Mutating an antibody against an Actinobacillus UPF0033 protein

The target is a UPF0033 domain-containing protein from Actinobacillus: MMEIRRLDFRGYMCPMPVLMAHRALKQLPPHTQILFRLNKQSDIRDFELLCDEMGLVLKEKRESEDEIQLVIVSLD

The starting antibody Fv, with heavy (HC) and light (LC) chains each numbered sequentially, is: VH: EVKLEESGGGLVQPGGSMKLSCAASGFTFSNYAMDWVRQSPEKGLEWVAEIFNKEKNYAIHYAESVKGRFTVSRDDSKSSVYLQMNSLRAEDTGIYYCSGIEFDYWGQGTLVTVSA VL: QVVLTQSPGIMSASPGEKVTITCSASSSLFQIYWFQQKPGTSPKLWIYSTSNLASGVPARFRGSGSGTSYSLTISRMEAEDAATYYCQQQEFTPLTFGGGTKLEIK

Predicted structure:
């Protein structure tokens, strides 16, 4: 069963969310995913590039009226 | 406006069963995990169970204190989450809340009393 | 599981006093959440991601901390701040709350 962790970065402005996400994702155990909550001003492309660089998968992207949610997963 | 409304609480004897419901509106229910949290004077707030959305294969987690006795489920077509509680004990007494959008919103709660 | 220990369990403060309540985690966390609850109502998100005030929360509230040590501070206590405050972590299953701090007005 894949573990799901939550990190809320809605209070941070670019580039802080992607830098903090990088730190969290470096320690990501196998079969674990992180749900990131971001404010509407966040640039999803930064997270796409981060995933490509780290060999991770951006599994889910959802935008609502108030926030952006991203799910990043380790395949192993 | 996000709204969550719990129902189904009441008085039940030890060893009995009860099913709680939570109806949601004001957001796209099928996109979010839903959680049950209970509260008692003795223990404060205690997370009980969660059920994730379809994209996470409806993954389910339980607090150790309720594993094997409680079952969480959801019906996305009705924007509802449920908690089936079996083999109830006195320590299960409390107010049961559903919460959504990662605990940003909580219902008013429904009281469950387990007493002989 | 990650145990959150709040201190104190109960405290009183006079209007205008600085209030600090703490939340100690048994394992290092990236962040915690704070919820405010008044009698007869459900909990409300108060501070998210350690230091960010939820909508409508007065500016006299501040959250801070990192790792295993976190706090909620009220710069000047007001009567409406009397409530129970709970910290929470959402990083590790099982999700856990602190035991609560009941803050009373003198």
């Amino acid at each position: 069963m894949m573990e799901i962790r939550r990190l809320d970065f809605r209070g941070y402005m670019c580039p802080m969310p992607v830098l903090m996400a990088h730190r969290a994702l470096k320690q990501l155990p196998p079969h674990t995913q992180i749900l990131f909550r971001l404010n509407k001003q966040s640039d999803i492309r930064d997270f796409e590039l981060l995933c490509d660089e780290m060999g991770l998968v951006l599994k889910e992207k959802r935008e609502s009226e108030d926030e952006i949610q991203l799910v990043i997963v380790s395949l192993d | 406006e996000v709204k969550l409304e719990e129902s189904g609480g009441g008085l039940v004897q030890p060893g009995g069963s009860m099913k709680l419901s939570c109806a949601a509106s004001g957001f796209t229910f099928s996109n979010y995990a839903m959680d049950w949290v209970r509260q008692s004077p003795e223990k404060g707030l205690e997370w009980v169970a969660e059920i994730f959305n379809k994209e996470k294969n409806y993954a389910i987690h339980y607090a150790e204190s309720v594993k094997g006795r409680f079952t969480v489920s959801r019906d996305d077509s009705k924007s509802s989450v449920y908690l089936q509680m079996n083999s109830l004990r006195a320590e299960d007494t409390g107010i049961y809340y559903c919460s959504g959008i990662e605990f940003d919103y909580w219902g008013q709660g429904t009281l469950v009393t387990v007493s002989a | 599981q990650v145990v959150l220990t709040q201190s104190p369990g109960i405290m009183s403060a006079s209007p205008g006093e600085k209030v600090t309540i703490t939340c100690s985690a048994s394992s290092s966390l990236f962040q915690i959440y704070w919820f405010q609850q008044k009698p007869g109502t459900s909990p409300k998100l108060w501070i998210y991601s350690t230091s960010n005030l939820a909508s409508g929360v007065p500016a006299r509230f501040r959250g801070s901390g990192s790792g295993t040590s976190y706090s909620l501070t009220i710069s000047r206590m007001e009567a409406e701040d009397a409530a129970t405050y709970y910290c929470q972590q959402q990083e590790f299953t099982p999700l856990t709350f602190g035991g609560g701090t009941k803050l009373e007005i003198k």

Every structure here is computed, and every statement about binding is inferred from those structures rather than measured.

What does LC Q31F do to the starting design?

Prediction: Computed binding is essentially unchanged. In CDR-L1, Q31 lies against target L7 and D8 and hydrogen-bonds to the D8 backbone. Phenylalanine gives up that bond but reaches target F9 and Y12, so added packing may offset the loss. The starting design remains the incumbent.

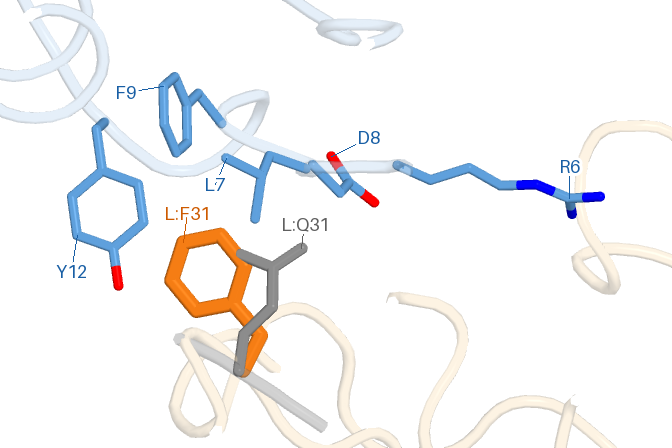
LC Q31F near target L7, D8, F9 and Y12, with the old side chain gray, the new one orange and target residues blue. Throughout, dashed lines are the polar contacts of just the one model drawn; a bond that most other predictions lack is treated as absent in the text.

And a shorter amide at the same position, LC Q31N?

Prediction: The model finds binding about as likely as before. Asparagine keeps the bond to the target D8 backbone but loses the packing on L7 and D8. The position seems tolerant, and Q31 stays.

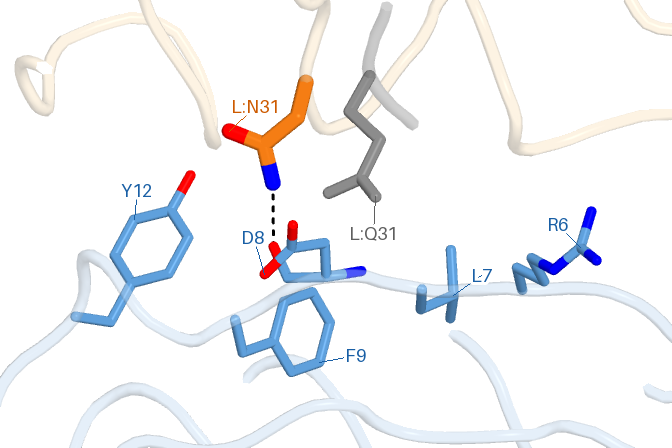
LC Q31N near target L7, D8, F9 and Y12.

How does HC E55K + HC E102D fare?

Prediction: Predicted binding is greatly reduced. In the incumbent, E55 of CDR-H2 forms a salt bridge with target R62, and E102 of CDR-H3 with target R6. Lysine could repel R62 and aspartate shortens the reach, but no reliable complex emerges to test either idea. Both are dropped.

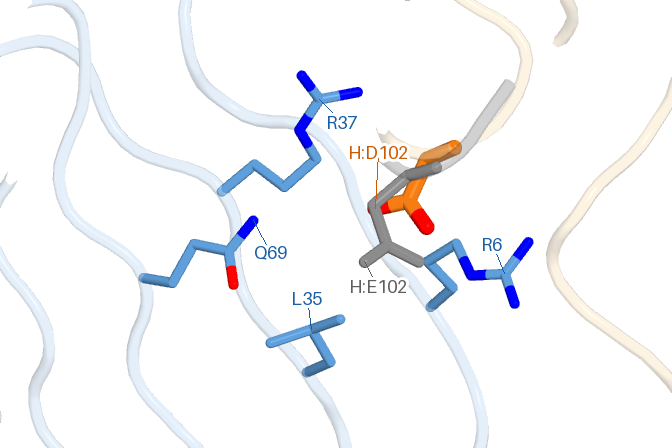
HC E102D with target R6, L35, R37 and Q69.

What about HC D35I + HC D104T + LC Y48L?

Prediction: This variant is far less likely to bind, by the model, and its placement is uncertain. In the incumbent, D35 pairs with target R6, D104 pairs with target R10 and R37, and framework Y48 rests on R10. Stripping acids from these arginines is a plausible cause, though no mutation is isolated. The incumbent stands.

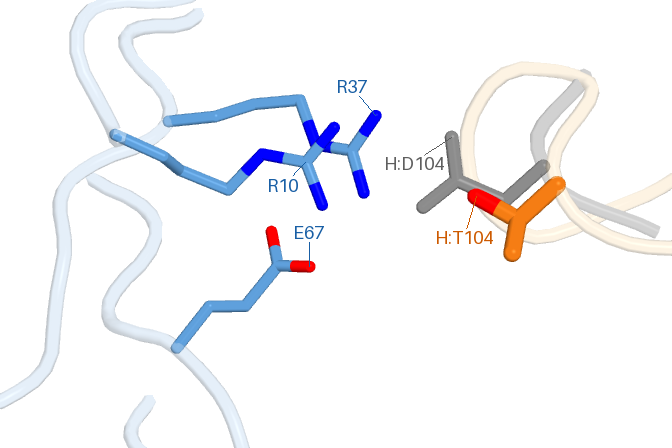
HC D104T, laid onto the earlier design's pose, with target R10, R37 and E67.

In CDR-L3, what comes of LC F92E + LC L95W?

Prediction: Computed binding holds about level. Position 92 loses its packing on target R5 and only grazes E3, while tryptophan meets target R6 more fully than leucine did. HC D35 and HC F52 lose their contacts with R6. Gains and losses may cancel, and neither mutation is kept.

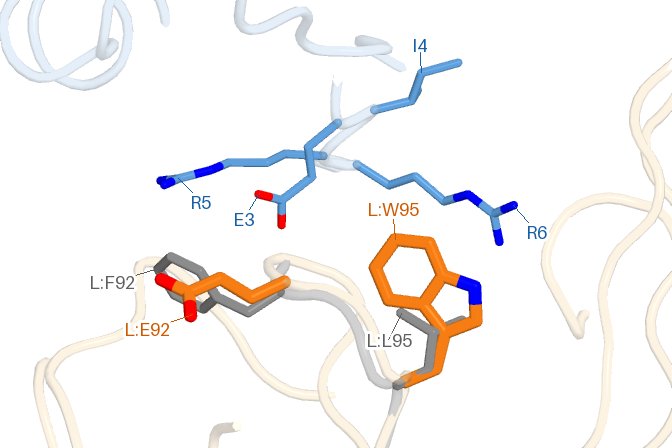
LC F92E + LC L95W with target E3, I4, R5 and R6.

Where does HC E102L + HC D104N + LC Y48D lead?

Prediction: Computed binding goes down sharply, with no dependable pose. The CDR-H3 acids that paired with target R6, R10 and R37 become neutral, and the ring against R10 is gone. The new aspartate apparently cannot compensate, and the set is discarded.

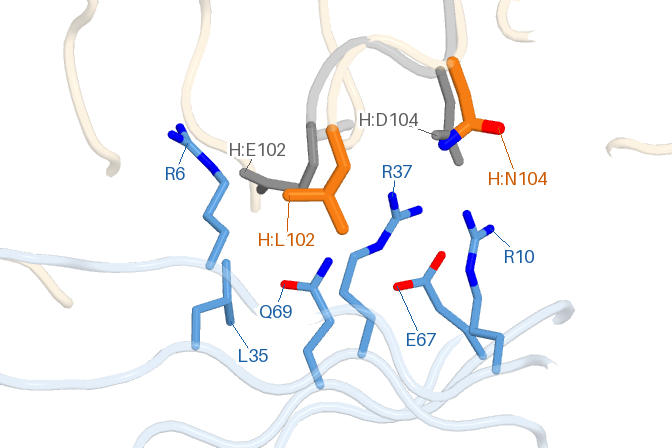
HC E102L + HC D104N, laid onto the earlier design's pose, with target R6, R10, R37 and E67.

What happens with LC L95R alone?

Prediction: The mutation is expected to enhance affinity greatly. Leucine only brushed target R6. Arginine lies against it and hydrogen-bonds to the backbone of target I4, on a strand, while HC H61 gains contacts with target M1 and M2. The like charge beside R6 may be tolerable because HC D35 and HC E50 supply acids there. This design becomes the incumbent.

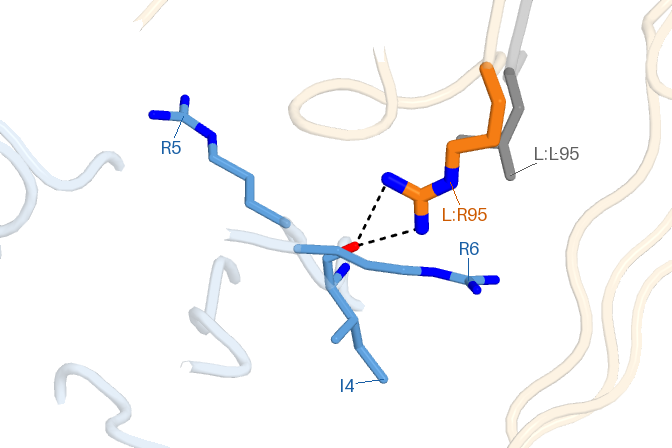
LC L95R with target I4, R5 and R6.

From there, what does HC E50A + LC S49V + LC R95Y bring?

Prediction: Predicted binding is severely reduced, and the model cannot settle on a complex. The mutations remove the E50 acid that pairs with target R6, the S49 hydroxyl at the target D8 backbone, and the arginine bonded to the target I4 backbone. Any of these losses could matter, and the incumbent keeps all three residues.

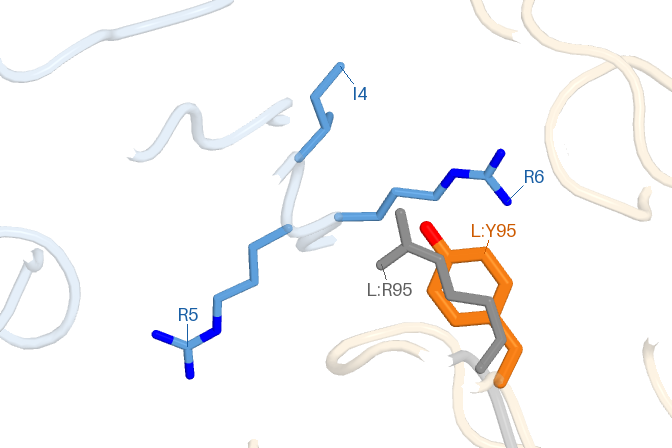
LC R95Y with target I4, R5 and R6.

How about HC F52N + HC E102D + LC Q31F?

Prediction: The variant is predicted to bind much more weakly. F52 covered target I4 and R6, whereas asparagine hardly reaches I4. D102 pairs with both target R6 and R37, but HC D35 loses R6. F31 again trades its hydrogen bond for aromatic contacts. Since Q31F alone was neutral earlier, suspicion falls on the HC mutations. None is retained.

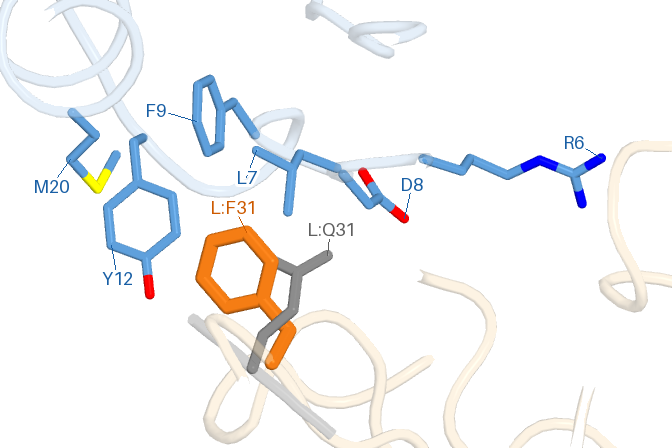
LC Q31F with target L7, D8, F9, Y12 and M20.

What is the effect of HC A33E + LC F30Y + LC F92E?

Prediction: Computed binding drops a long way. E33, replacing an alanine that skimmed target R6, gains a salt bridge to target R62. Y30 keeps target L7 and A24 but loses F9, M20 and R23, and E92 slips off target R5. The lost packing may outweigh the new charge pair. The incumbent holds.

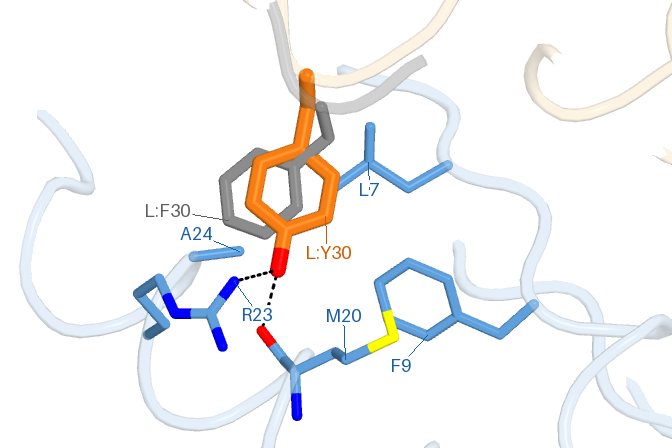
LC F30Y with target L7, F9, M20, R23 and A24.

And HC A33T + HC F103W + LC T93R?

Prediction: By the model, binding is much less likely, and no trustworthy pose results. A33 and F103 sit at the fringe of target R6, and the T93 backbone bonds to target E3. Every replacement is larger, so crowding is possible, but the contacts cannot say. The mutations are set aside.

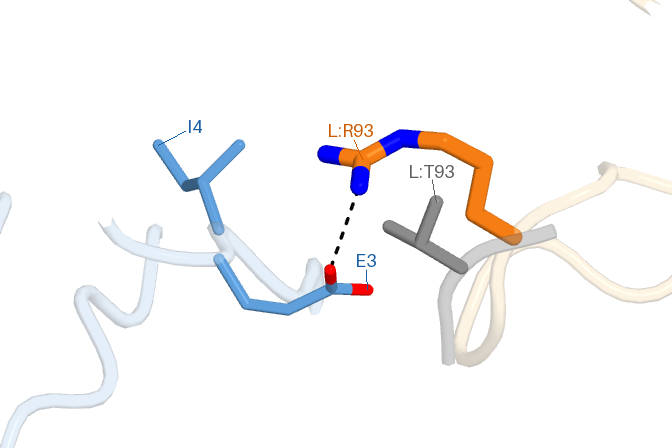
LC T93R with target E3 and I4.

What follows from HC K56L + LC F30M?

Prediction: Predicted binding is improved. Leucine gives up the lysine's salt bridge to target E60, stays against target I4 and V71, and adds K59. Methionine holds target L7 and the helix residues M20 and A24, releasing F9 and R23. Both patches are largely nonpolar, which may suit these side chains, though credit cannot be divided. The pair joins the incumbent.

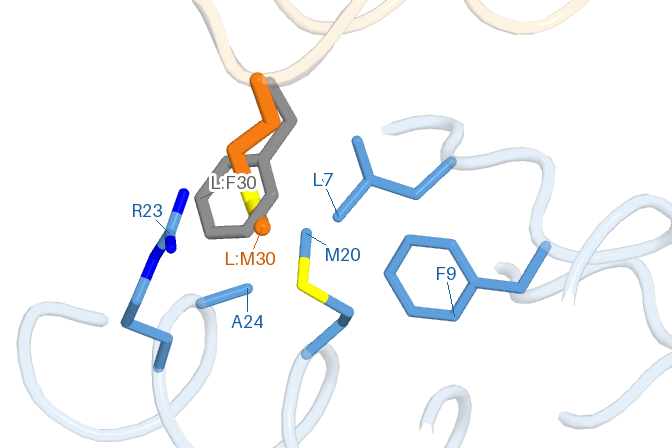
LC F30M with target L7, F9, M20, R23 and A24.

What does removing a hydroxyl with HC Y32F do?

Prediction: Expected affinity is about the same. This CDR-H1 ring still rests on target Q69 but loses its hydrogen bond to target S64, which seems to add little in this design. Y32 stays.

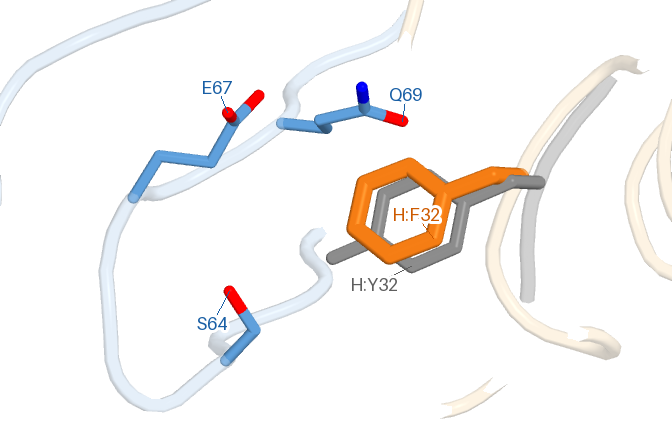
HC Y32F with target S64, E67 and Q69.

How does HC F103H compare with the incumbent?

Prediction: Computed binding goes down. Both rings make only glancing contact with target R6. Nearby, HC F52 loses its packing on R6, and HC E102 switches its salt bridge from R6 to target R37. The effect is probably indirect, and histidine is not adopted.

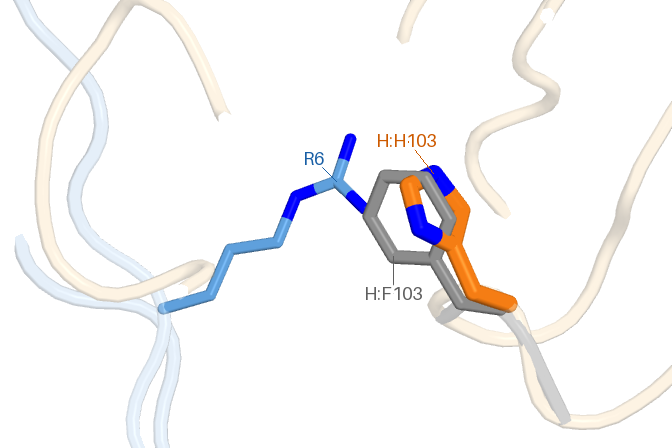
HC F103H beside target R6.

And HC F103Q?

Prediction: This mutation is expected to reduce affinity. Glutamine also scarcely meets target R6, and HC F52 again loses that contact. With both polar replacements faring worse, F103 may support the binder's own structure around R6. It stays.

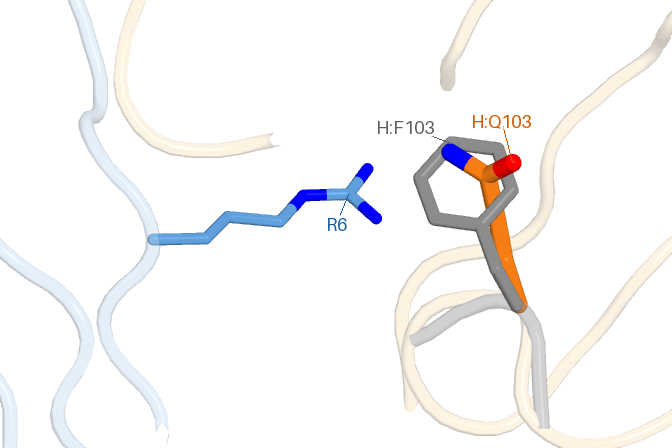
HC F103Q beside target R6.

What comes of HC E55D + HC I101M + HC E102A?

Prediction: The variant is predicted to bind more tightly. E55 had lost its salt bridge to target R62 in the incumbent; D55 restores it and adds a backbone bond to target K59. Where isoleucine made little contact, M101 packs on target E65 and bonds through its backbone to R37. A102 surrenders the salt bridge to target R6, so that pairing appears dispensable here. HC T28 also gains bonds to E65. All three mutations enter the incumbent, with shared credit.

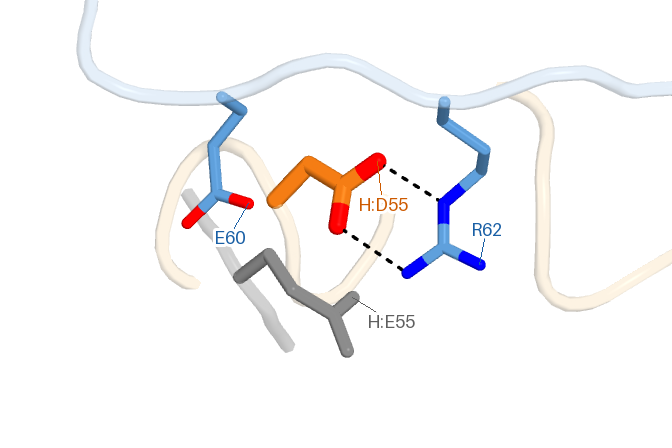
HC E55D with target E60 and R62.

Within CDR-H2, what does HC F52L + HC D55S + HC L56E do?

Prediction: Predicted binding is heavily reduced. L52 keeps target I4 but loses R6. S55 hydrogen-bonds to target E60 and R62 without the charge. E56 pairs with R62 and keeps target Q33, but leaves I4, L35 and V71. The polar contacts seem a poor exchange for nonpolar cover, and the incumbent is unchanged.

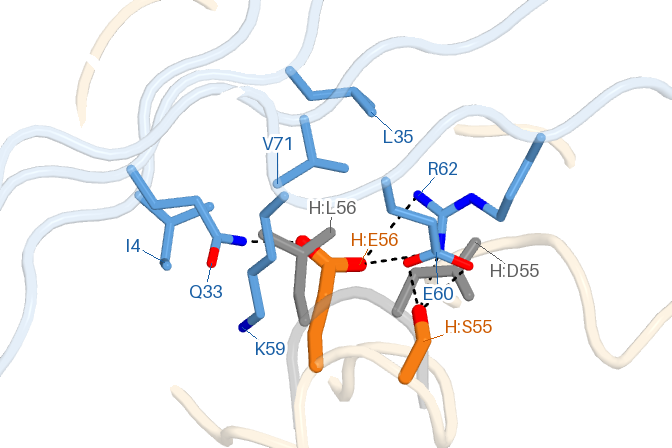
HC L56E + HC D55S with target I4, L35, E60, R62 and V71.

What about HC Y32V + HC D55V?

Prediction: The model makes this variant less likely to bind. In the incumbent, Y32 bonds to target S64 and lies along S64, E65 and E67; valine keeps no stable contact. V55 touches target E60 but loses R62 and K59. Either loss could explain the decline, and neither mutation is kept.

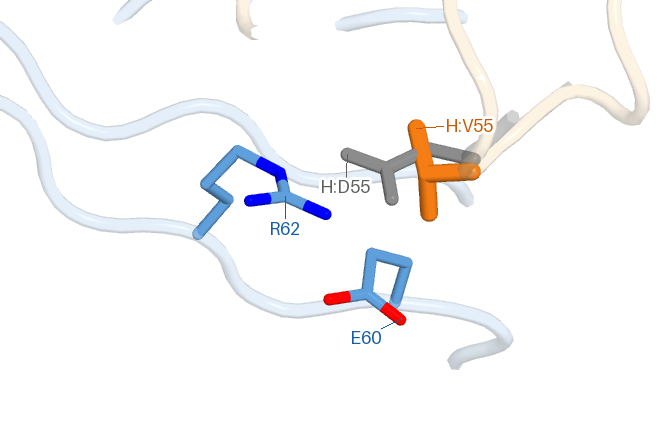
HC D55V with target E60 and R62.

The best design overall carries HC E55D + HC K56L + HC I101M + HC E102A + LC F30M + LC L95R, and is predicted to bind far more tightly than the start: VH: EVKLEESGGGLVQPGGSMKLSCAASGFTFSNYAMDWVRQSPEKGLEWVAEIFNKDLNYAIHYAESVKGRFTVSRDDSKSSVYLQMNSLRAEDTGIYYCSGMAFDYWGQGTLVTVSA VL: QVVLTQSPGIMSASPGEKVTITCSASSSLMQIYWFQQKPGTSPKLWIYSTSNLASGVPARFRGSGSGTSYSLTISRMEAEDAATYYCQQQEFTPRTFGGGTKLEIK

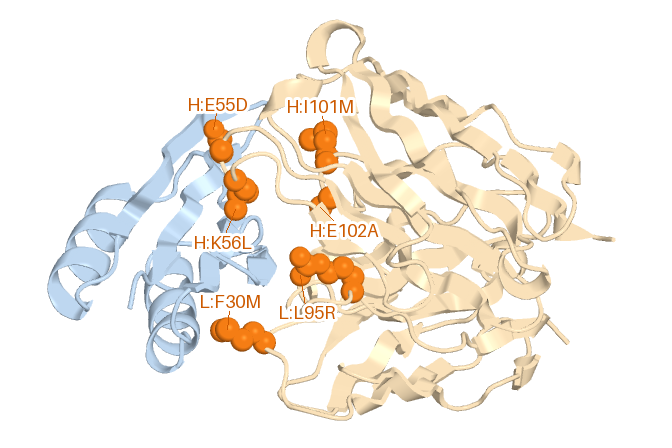
The final complex, with the target pale blue, the binder pale orange and side chains that differ from the start as orange spheres.

So what does this target want? The predictions favor acids facing its arginines: HC D35 and HC E50 at target R6, HC D104 at target R10 and R37, and HC D55 at target R62. They favor arginine at LC 95, reaching the target I4 backbone, the only gain traced to a single mutation. They also favor nonpolar cover, with HC F52 over target I4 and R6, HC L56 over target I4, L35 and V71, and LC M30 over target L7, M20 and A24. HC M101 and a ring at HC 32 suit the region around target S64 and E65, while LC 31 tolerates an amide or a ring and HC 102 can be small.

The predictions argue against polar residues at HC 103. Less certainly, because these mutations came in groups, they argue against removing the acids at HC 35, 50, 55 and 104, shrinking HC F52, or trading nonpolar packing for an extra salt bridge.